Mutating an antibody against a polymerase nucleotidyl transferase domain-containing protein

The target is a polymerase nucleotidyl transferase domain-containing protein from Enterobacterales, possibly just one domain of it.

Target sequence: MKSLVLFGSKARHDSDAGSDIDLLGIYDGEKIKSIAHESVHLFLYPEETILEKMTSGDLFALHLKEESIPLYGEDLISDIFSKFEYKKKL

Starting antibody Fv, numbered sequentially along the heavy (H:) and light (L:) chains: VH: EVQLVESGGGLVQPGGSLRLSCAASGYTFSDYYIHWVRQAPGKGLEWIGGIRTKYGTIIFSPKFKGRFTISADTSKNTAYLQMNSLRAEDTAVYYCARTVIFYALAYWGQGTLVTVSS VL: DIQMTQSPSSLSASVGDRVTITCRASSSSSLTLLHWYQQKPGKAPKLLIYSSSILRSGVPSRFSGSRSGTDFTLTISSLQPEDFATYYCQQVSYSLTFGQGTKVEIK

Predicted complex (target, then binder):
Amino acid sequence: MKSLVLFGSKARHDSDAGSDIDLLGIYDGEKIKSIAHESVHLFLYPEETILEKMTSGDLFALHLKEESIPLYGEDLISDIFSKFEYKKKL
Amino acid sequence: EVQLVESGGGLVQPGGSLRLSCAASGYTFSDYYIHWVRQAPGKGLEWIGGIRTKYGTIIFSPKFKGRFTISADTSKNTAYLQMNSLRAEDTAVYYCARTVIFYALAYWGQGTLVTVSS
Amino acid sequence: DIQMTQSPSSLSASVGDRVTITCRASSSSSLTLLHWYQQKPGKAPKLLIYSSSILRSGVPSRFSGSRSGTDFTLTISSLQPEDFATYYCQQVSYSLTFGQGTKVEIK
């Protein structure tokens, strides 16, 4: 696993949004995976997949850029998130 | 208590312009998106766009980009929707709404009616 | 852009009935950013459920949400008189897209 971010209500400290711990990991796999255990949700993304979402203007990617807290691998996260571009045509 | 109040609706002729205001209170204005959503009489909800001043972010439906613009004045805790080249199809109740998280619209104003008619 | 197909467009039910409303997304590429709203005539929508299944604070526990693939479901386990309203889903991808709405009427 190359990097990890906290996102969602725990990243915002916002009690109105719920109590789950939402984690996104950038990993060496080929597909998006999700793992849920009790109140923890881990989403695993290939690097190229999260980069594609940033460069295409996906609004979940924008949420990650604006709200997430890096836990591990900060330099990779900063590099990928800086490449976000709003979608020019829908 | 979070409150949003829309104003500036009314009757306008086709081709005309109108600016709507959304006065926000009860929270730190820059921390959350304010979105504009409209509803034509008897029809469903239609998203127009949103603004968050903390990062200078504006997101827009491509349908309205170019005819409508969104802005805000953080010193007045107010978001604006500028509507130009209005058509009869733009007749609707216009709501502003504040997000909580993941673009979920948790707080809504009561709406302001815009009628575009000759 | 992702389209939401909401079904049924209307239904009639009695107090105490179990009611199920479905939204289907045109693509499964979006994560669980789908939200449910209730709207009564002349009023603004109210957020009920966000992220498919999380109840907003103050919403009665008879409301629940779930997801299976591209199908998202709102369930009212035992319909109450105050639940007669129109319900909308909203998904988030490159834009915010609402379903067409489901009107729940008294039988």

All structures and binding outcomes here are computed predictions, not laboratory measurements.

1. The first candidate carries H:Y33K in CDR-H1, replacing a tyrosine that rests against target E66 and hydrogen-bonds to it. It is expected to be a much weaker binder than the starting design, which remains the running best. No reliable pose emerges. Lysine complements glutamate in charge, but perhaps cannot replace a rigid ring that holds a hydroxyl in position.

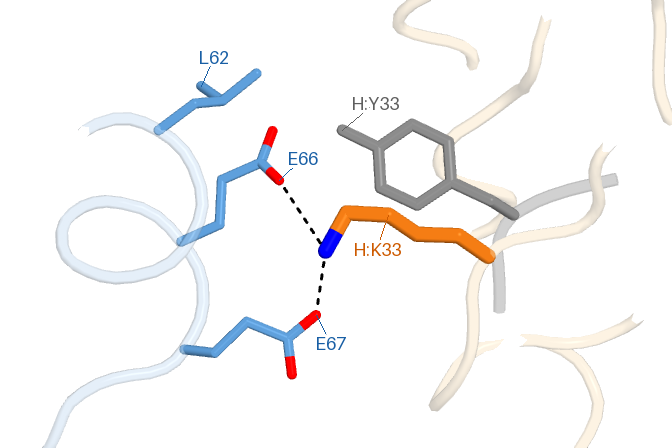
H:Y33K near target L62, E66 and E67, with the old side chain gray, the new one orange and target residues blue. The close-ups each come from a single predicted structure, whose polar contacts are dashed; only those that persist from model to model count as bonds in the text.

2. H:I101E changes a CDR-H3 isoleucine that lies against target G8, S9, R12 and H63. The mutation is predicted to be harmless but brings no gain, so the running best stands. Glutamate keeps the G8 contact and hydrogen-bonds to the S9 backbone, but leaves R12 and H63 and approaches the negatively charged D22. These effects may roughly cancel.

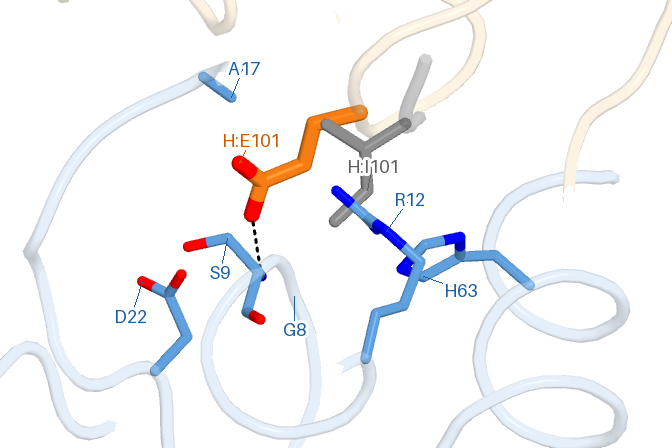
H:I101E with target G8, S9, R12, A17, D22 and H63.

3. In CDR-L1, L:L31W replaces a leucine touching target F43, Y45 and F60. This candidate is predicted to bind more tightly and becomes the running best. Tryptophan hydrogen-bonds to Y45 and spreads across Y45, I50, K53, F60, A61 and L64, probably filling this largely hydrophobic patch more completely. Nearby, L:S29 and L:S30 gain hydrogen bonds to target K53 and Y45 respectively, and H:F102 now reaches F60.

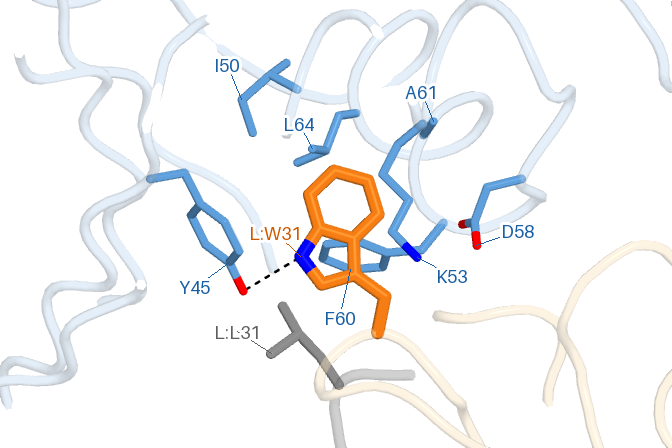
L:L31W among target Y45, I50, K53, D58, F60, A61 and L64.

4. Next, H:A106D is paired with L:S93H. The CDR-H3 alanine has no consistent target contact, while the CDR-L3 serine forms a backbone-to-backbone hydrogen bond with target L59. The pair is predicted to be very harmful and is dropped. The complex cannot be modelled with confidence, so contacts offer no explanation, and either mutation could be responsible.

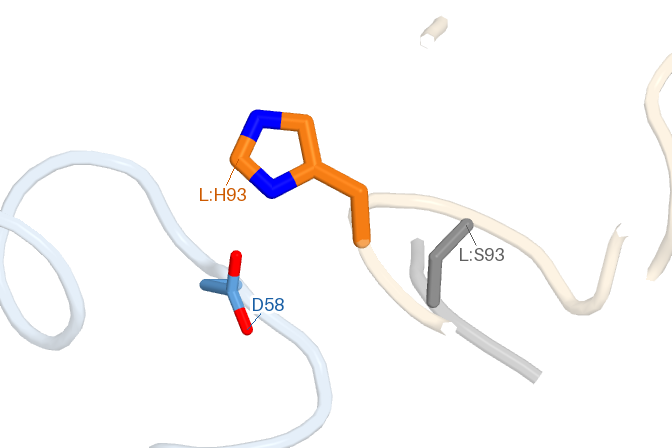
L:S93H beside target D58.

5. H:F102L removes a CDR-H3 ring that contacts target F7, G8, F60 and H63. The result is expected to be a far weaker binder and is set aside. Leucine holds on to F60 and H63 but loses F7 and G8, and the hydrogen bond from L:S29 to target K53 disappears. Hydrophobicity alone seems insufficient: spanning this site probably takes the length and flat face of phenylalanine.

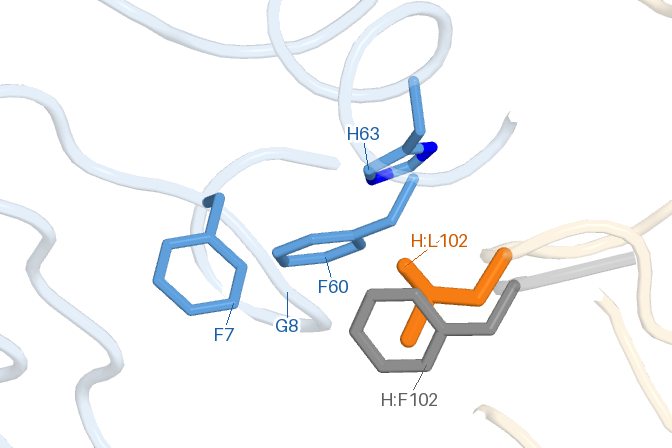
H:F102L with target F7, G8, F60 and H63.

6. One position along, H:Y103R replaces a tyrosine that nestles against target L59 and H63 and hydrogen-bonds to the backbone there. This candidate is predicted to bind much more weakly, leaving the running best unchanged. It has no dependable pose. Arginine can donate hydrogen bonds, but its flexible, charged side chain may be a poor substitute for a ring against this helical surface.

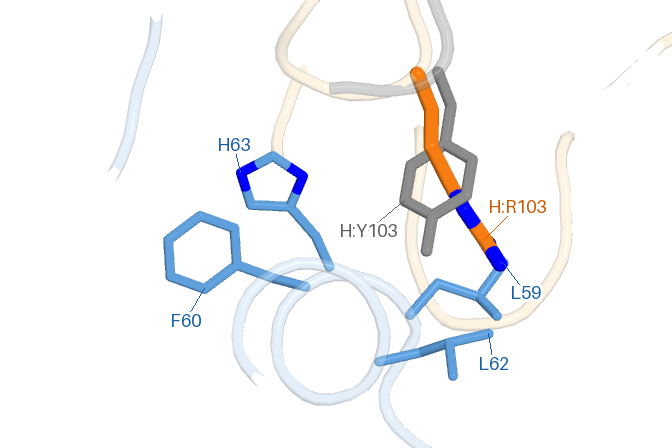
H:Y103R laid onto the earlier design's pose, with target L59, F60, L62 and H63.

7. This candidate combines H:I59L in CDR-H2 with L:S29D in CDR-L1. In the running best, the isoleucine touches target L59 and the serine hydrogen-bonds to target K53. Together the mutations are predicted to be helpful, and both are carried forward. The new leucine contacts Y86 as well as L59, while the aspartate forms a salt bridge with K53. Better packing and charge pairing are both plausible reasons, and their contributions cannot be separated.

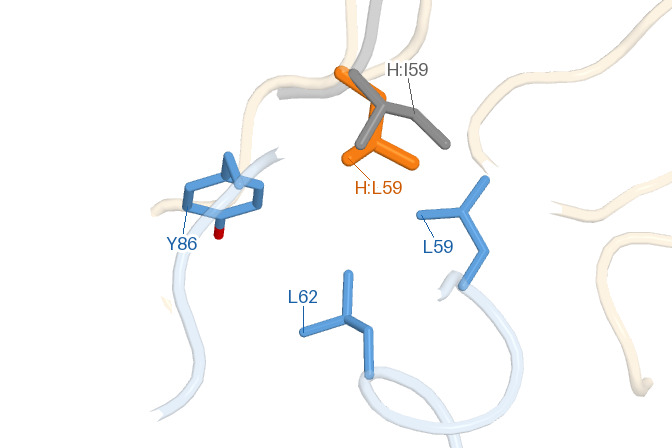
H:I59L near target L59, L62 and Y86.

8. H:Y33S arrives with L:S95R, changing the tyrosine that hydrogen-bonds to target E66 and a CDR-L3 serine that only grazes target L59. A much weaker binder is expected, and neither mutation is kept. H:S33 makes no lasting contact, and L:R95 stays at the fringe of L59. H:T57 also loses its hydrogen bond to E66, and both it and H:L59 leave Y86. The tyrosine may support this whole corner, though the arginine could share the blame.

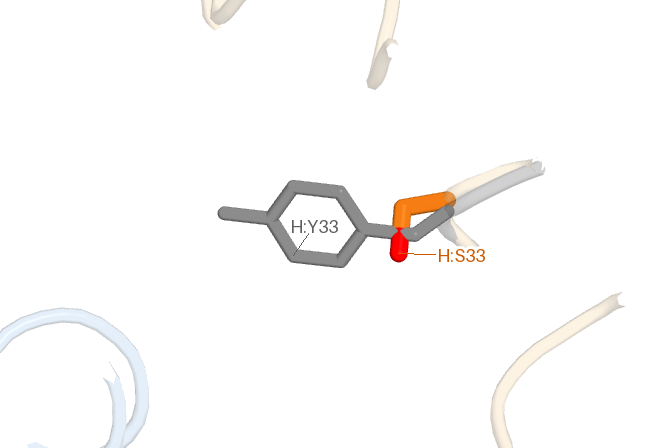
H:Y33S, with the old binder laid onto the new pose and no target residue close enough to draw.

9. H:Y33F removes just the hydroxyl that bonds to target E66, while L:L96F enlarges a CDR-L3 leucine in faint contact with target L59. The combination is predicted to be harmful, so the running best holds. L:F96 does settle against L59, but H:F33 merely brushes E66, and a backbone hydrogen bond from H:V100 to target R12 is lost. A need for the hydroxyl on a long, rigid side chain would fit all the variants at H:33, although L:L96F clouds this comparison.

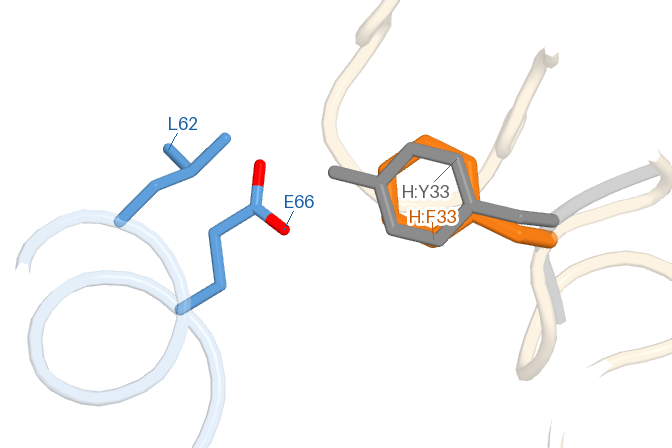
H:Y33F beside target L62 and E66.

10. H:Y103D returns to the tyrosine that lies against target L59 and H63 and bonds to the backbone. The candidate is predicted to bind far more weakly and is discarded. Aspartate only skims L59, F60 and H63, and the contacts of H:T57 and H:L59 with target Y86 vanish, despite some new contacts elsewhere. With both charges faring badly at H:103, the site probably favors a neutral ring with a hydrogen-bonding tip.

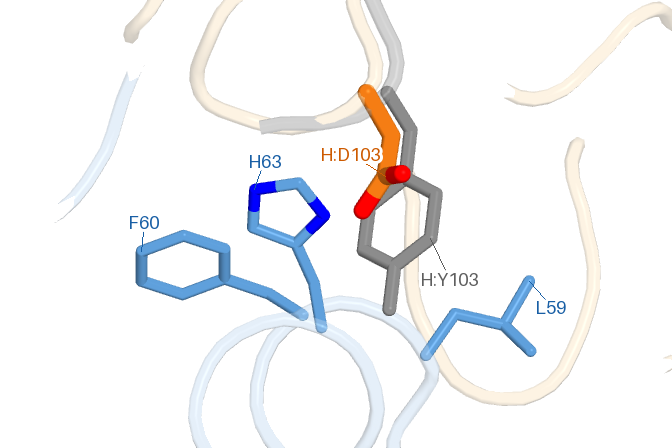
H:Y103D with target L59, F60 and H63, the old binder laid onto the new pose.

11. In CDR-H2, H:R52H replaces an arginine that forms salt bridges with target E66 and E67. This candidate is expected to be a stronger binder and takes over as the running best. Histidine makes only glancing contact with E67, H:Y55 now leans on that residue, and H:V100 loses its backbone hydrogen bond to target R12. The contacts do not readily explain the gain, though a shorter side chain may give H:Y55 room to settle.

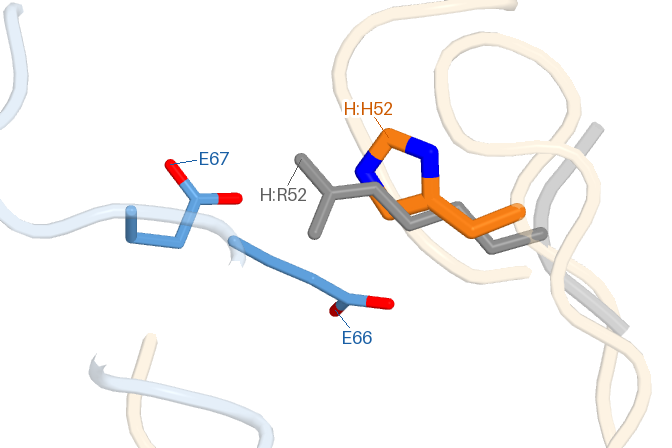
H:R52H with target E66 and E67.

12. H:Y32E and L:S95D introduce acids in place of a CDR-H1 tyrosine hydrogen-bonded to target D14 and the serine at the edge of target L59. Predicted binding is about the same, and the running best stays. H:E32 forms a salt bridge with R12 but sits near the like-charged D14, so attraction and repulsion may offset each other. L:D95 remains peripheral. H:V100 regains its bond to target R12, while H:Y55 loses its contact with E67.

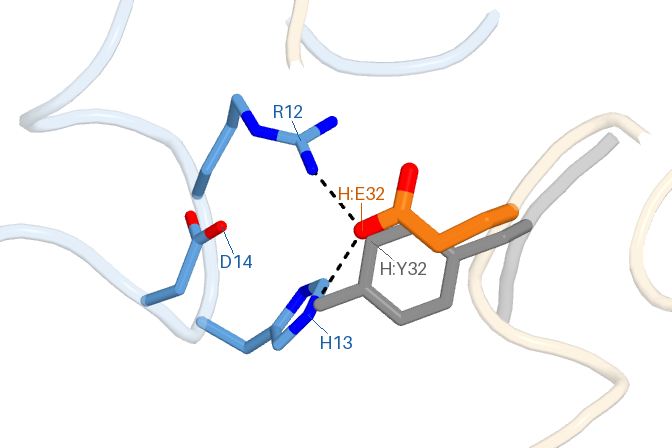
H:Y32E near target R12, H13 and D14.

13. L:L96E puts a charge where leucine lightly touches target L59. The mutation is predicted to be harmful and is not kept. Glutamate finds no stable target contact. So small a lost contact explains little, but an unpaired charge near a hydrophobic side chain may be costly.

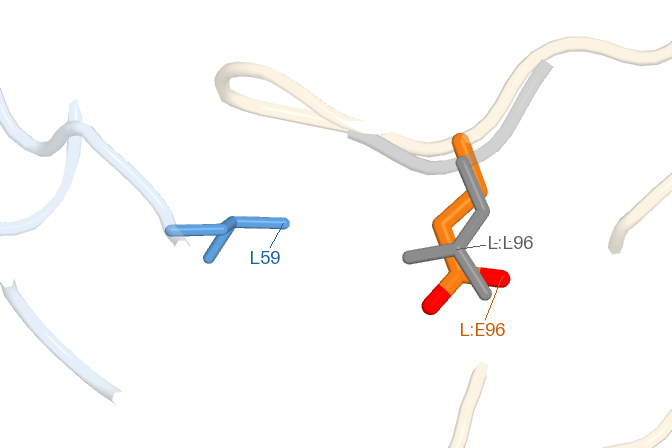
L:L96E beside target L59.

14. L:W31L restores the original leucine, removing a tryptophan that hydrogen-bonds to target Y45 and contacts Y45, I50, K53, D58, F60, A61 and L64. This candidate is predicted to bind more weakly, so tryptophan stays. Leucine retains only a contact with Y45. Although L:D29 no longer sits near the like-charged target D58, that relief apparently cannot make up for the uncovered surface.

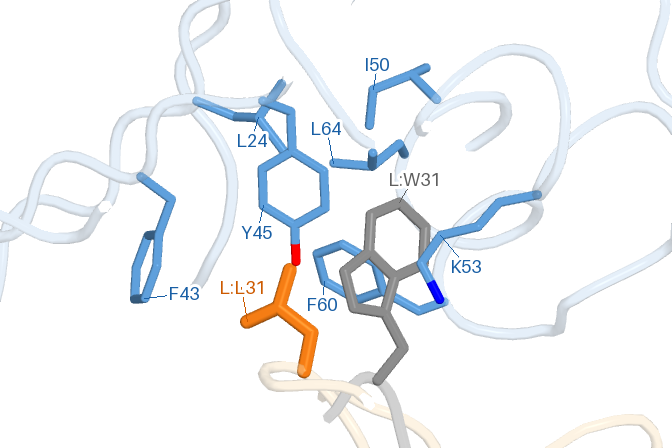
L:W31L among target L24, F43, Y45, I50, K53, F60 and L64.

15. L:D29E and L:W31E alter the aspartate that pairs with target K53 while lying near D58, and the tryptophan covering the patch around target Y45 and F60. The pair is expected to give a weaker binder and is left behind. Both glutamates form salt bridges with K53, and L:E31 still hydrogen-bonds to Y45 and touches F60. However, its contacts with I50, A61 and L64 are gone, and H:F102 loses F60. Reduced hydrophobic coverage is the likely cause, consistent with the leucine result, though L:D29E may contribute.

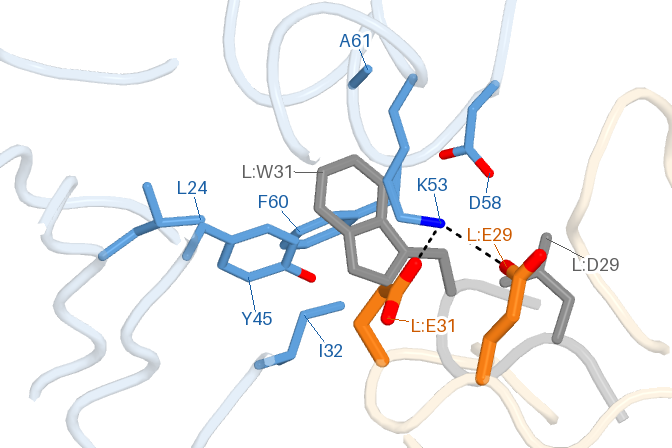
L:W31E and L:D29E with target L24, I32, Y45, K53, D58, F60 and A61.

The overall best is candidate 11, which carries L:L31W, L:S29D, H:I59L and H:R52H. It has a confidently modelled interface and is predicted to bind much more tightly than the starting design.

Final sequence: VH: EVQLVESGGGLVQPGGSLRLSCAASGYTFSDYYIHWVRQAPGKGLEWIGGIHTKYGTILFSPKFKGRFTISADTSKNTAYLQMNSLRAEDTAVYYCARTVIFYALAYWGQGTLVTVSS VL: DIQMTQSPSSLSASVGDRVTITCRASSSDSWTLLHWYQQKPGKAPKLLIYSSSILRSGVPSRFSGSRSGTDFTLTISSLQPEDFATYYCQQVSYSLTFGQGTKVEIK

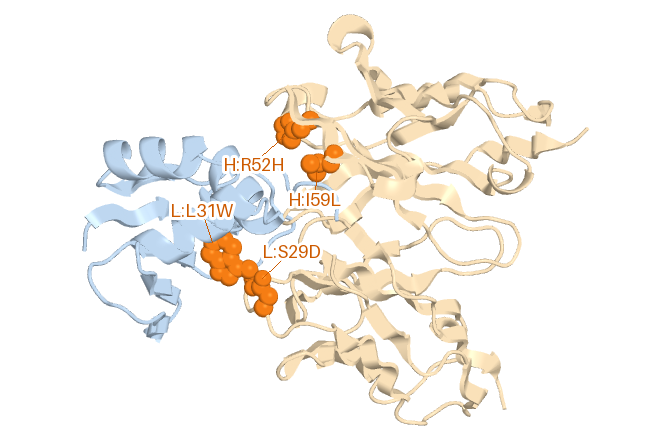
The final complex, with the target pale blue, the binder pale orange and side chains that differ from the start as orange spheres.

Against this target, the predictions favor large aromatic side chains in key places. These are tryptophan at L:31 for the patch around target Y45 and F60, phenylalanine at H:102 to span F7, G8, F60 and H63, and tyrosine at H:103 against L59 and H63. Tyrosine is also preferred at H:33, where its hydroxyl reaches target E66. Aspartate at L:29 facing target K53 and leucine at H:59 facing target L59 and Y86 are favored as a pair, and histidine is preferred to arginine at H:52.

The predictions argue against shrinking those aromatics, replacing them with charged residues, or putting glutamate at L:96. Acids are tolerated without benefit at H:101 and, together, at H:32 and L:95. Salt bridges alone are a poor guide here: covering the hydrophobic surface and keeping well-placed hydrogen bonds appear to matter more.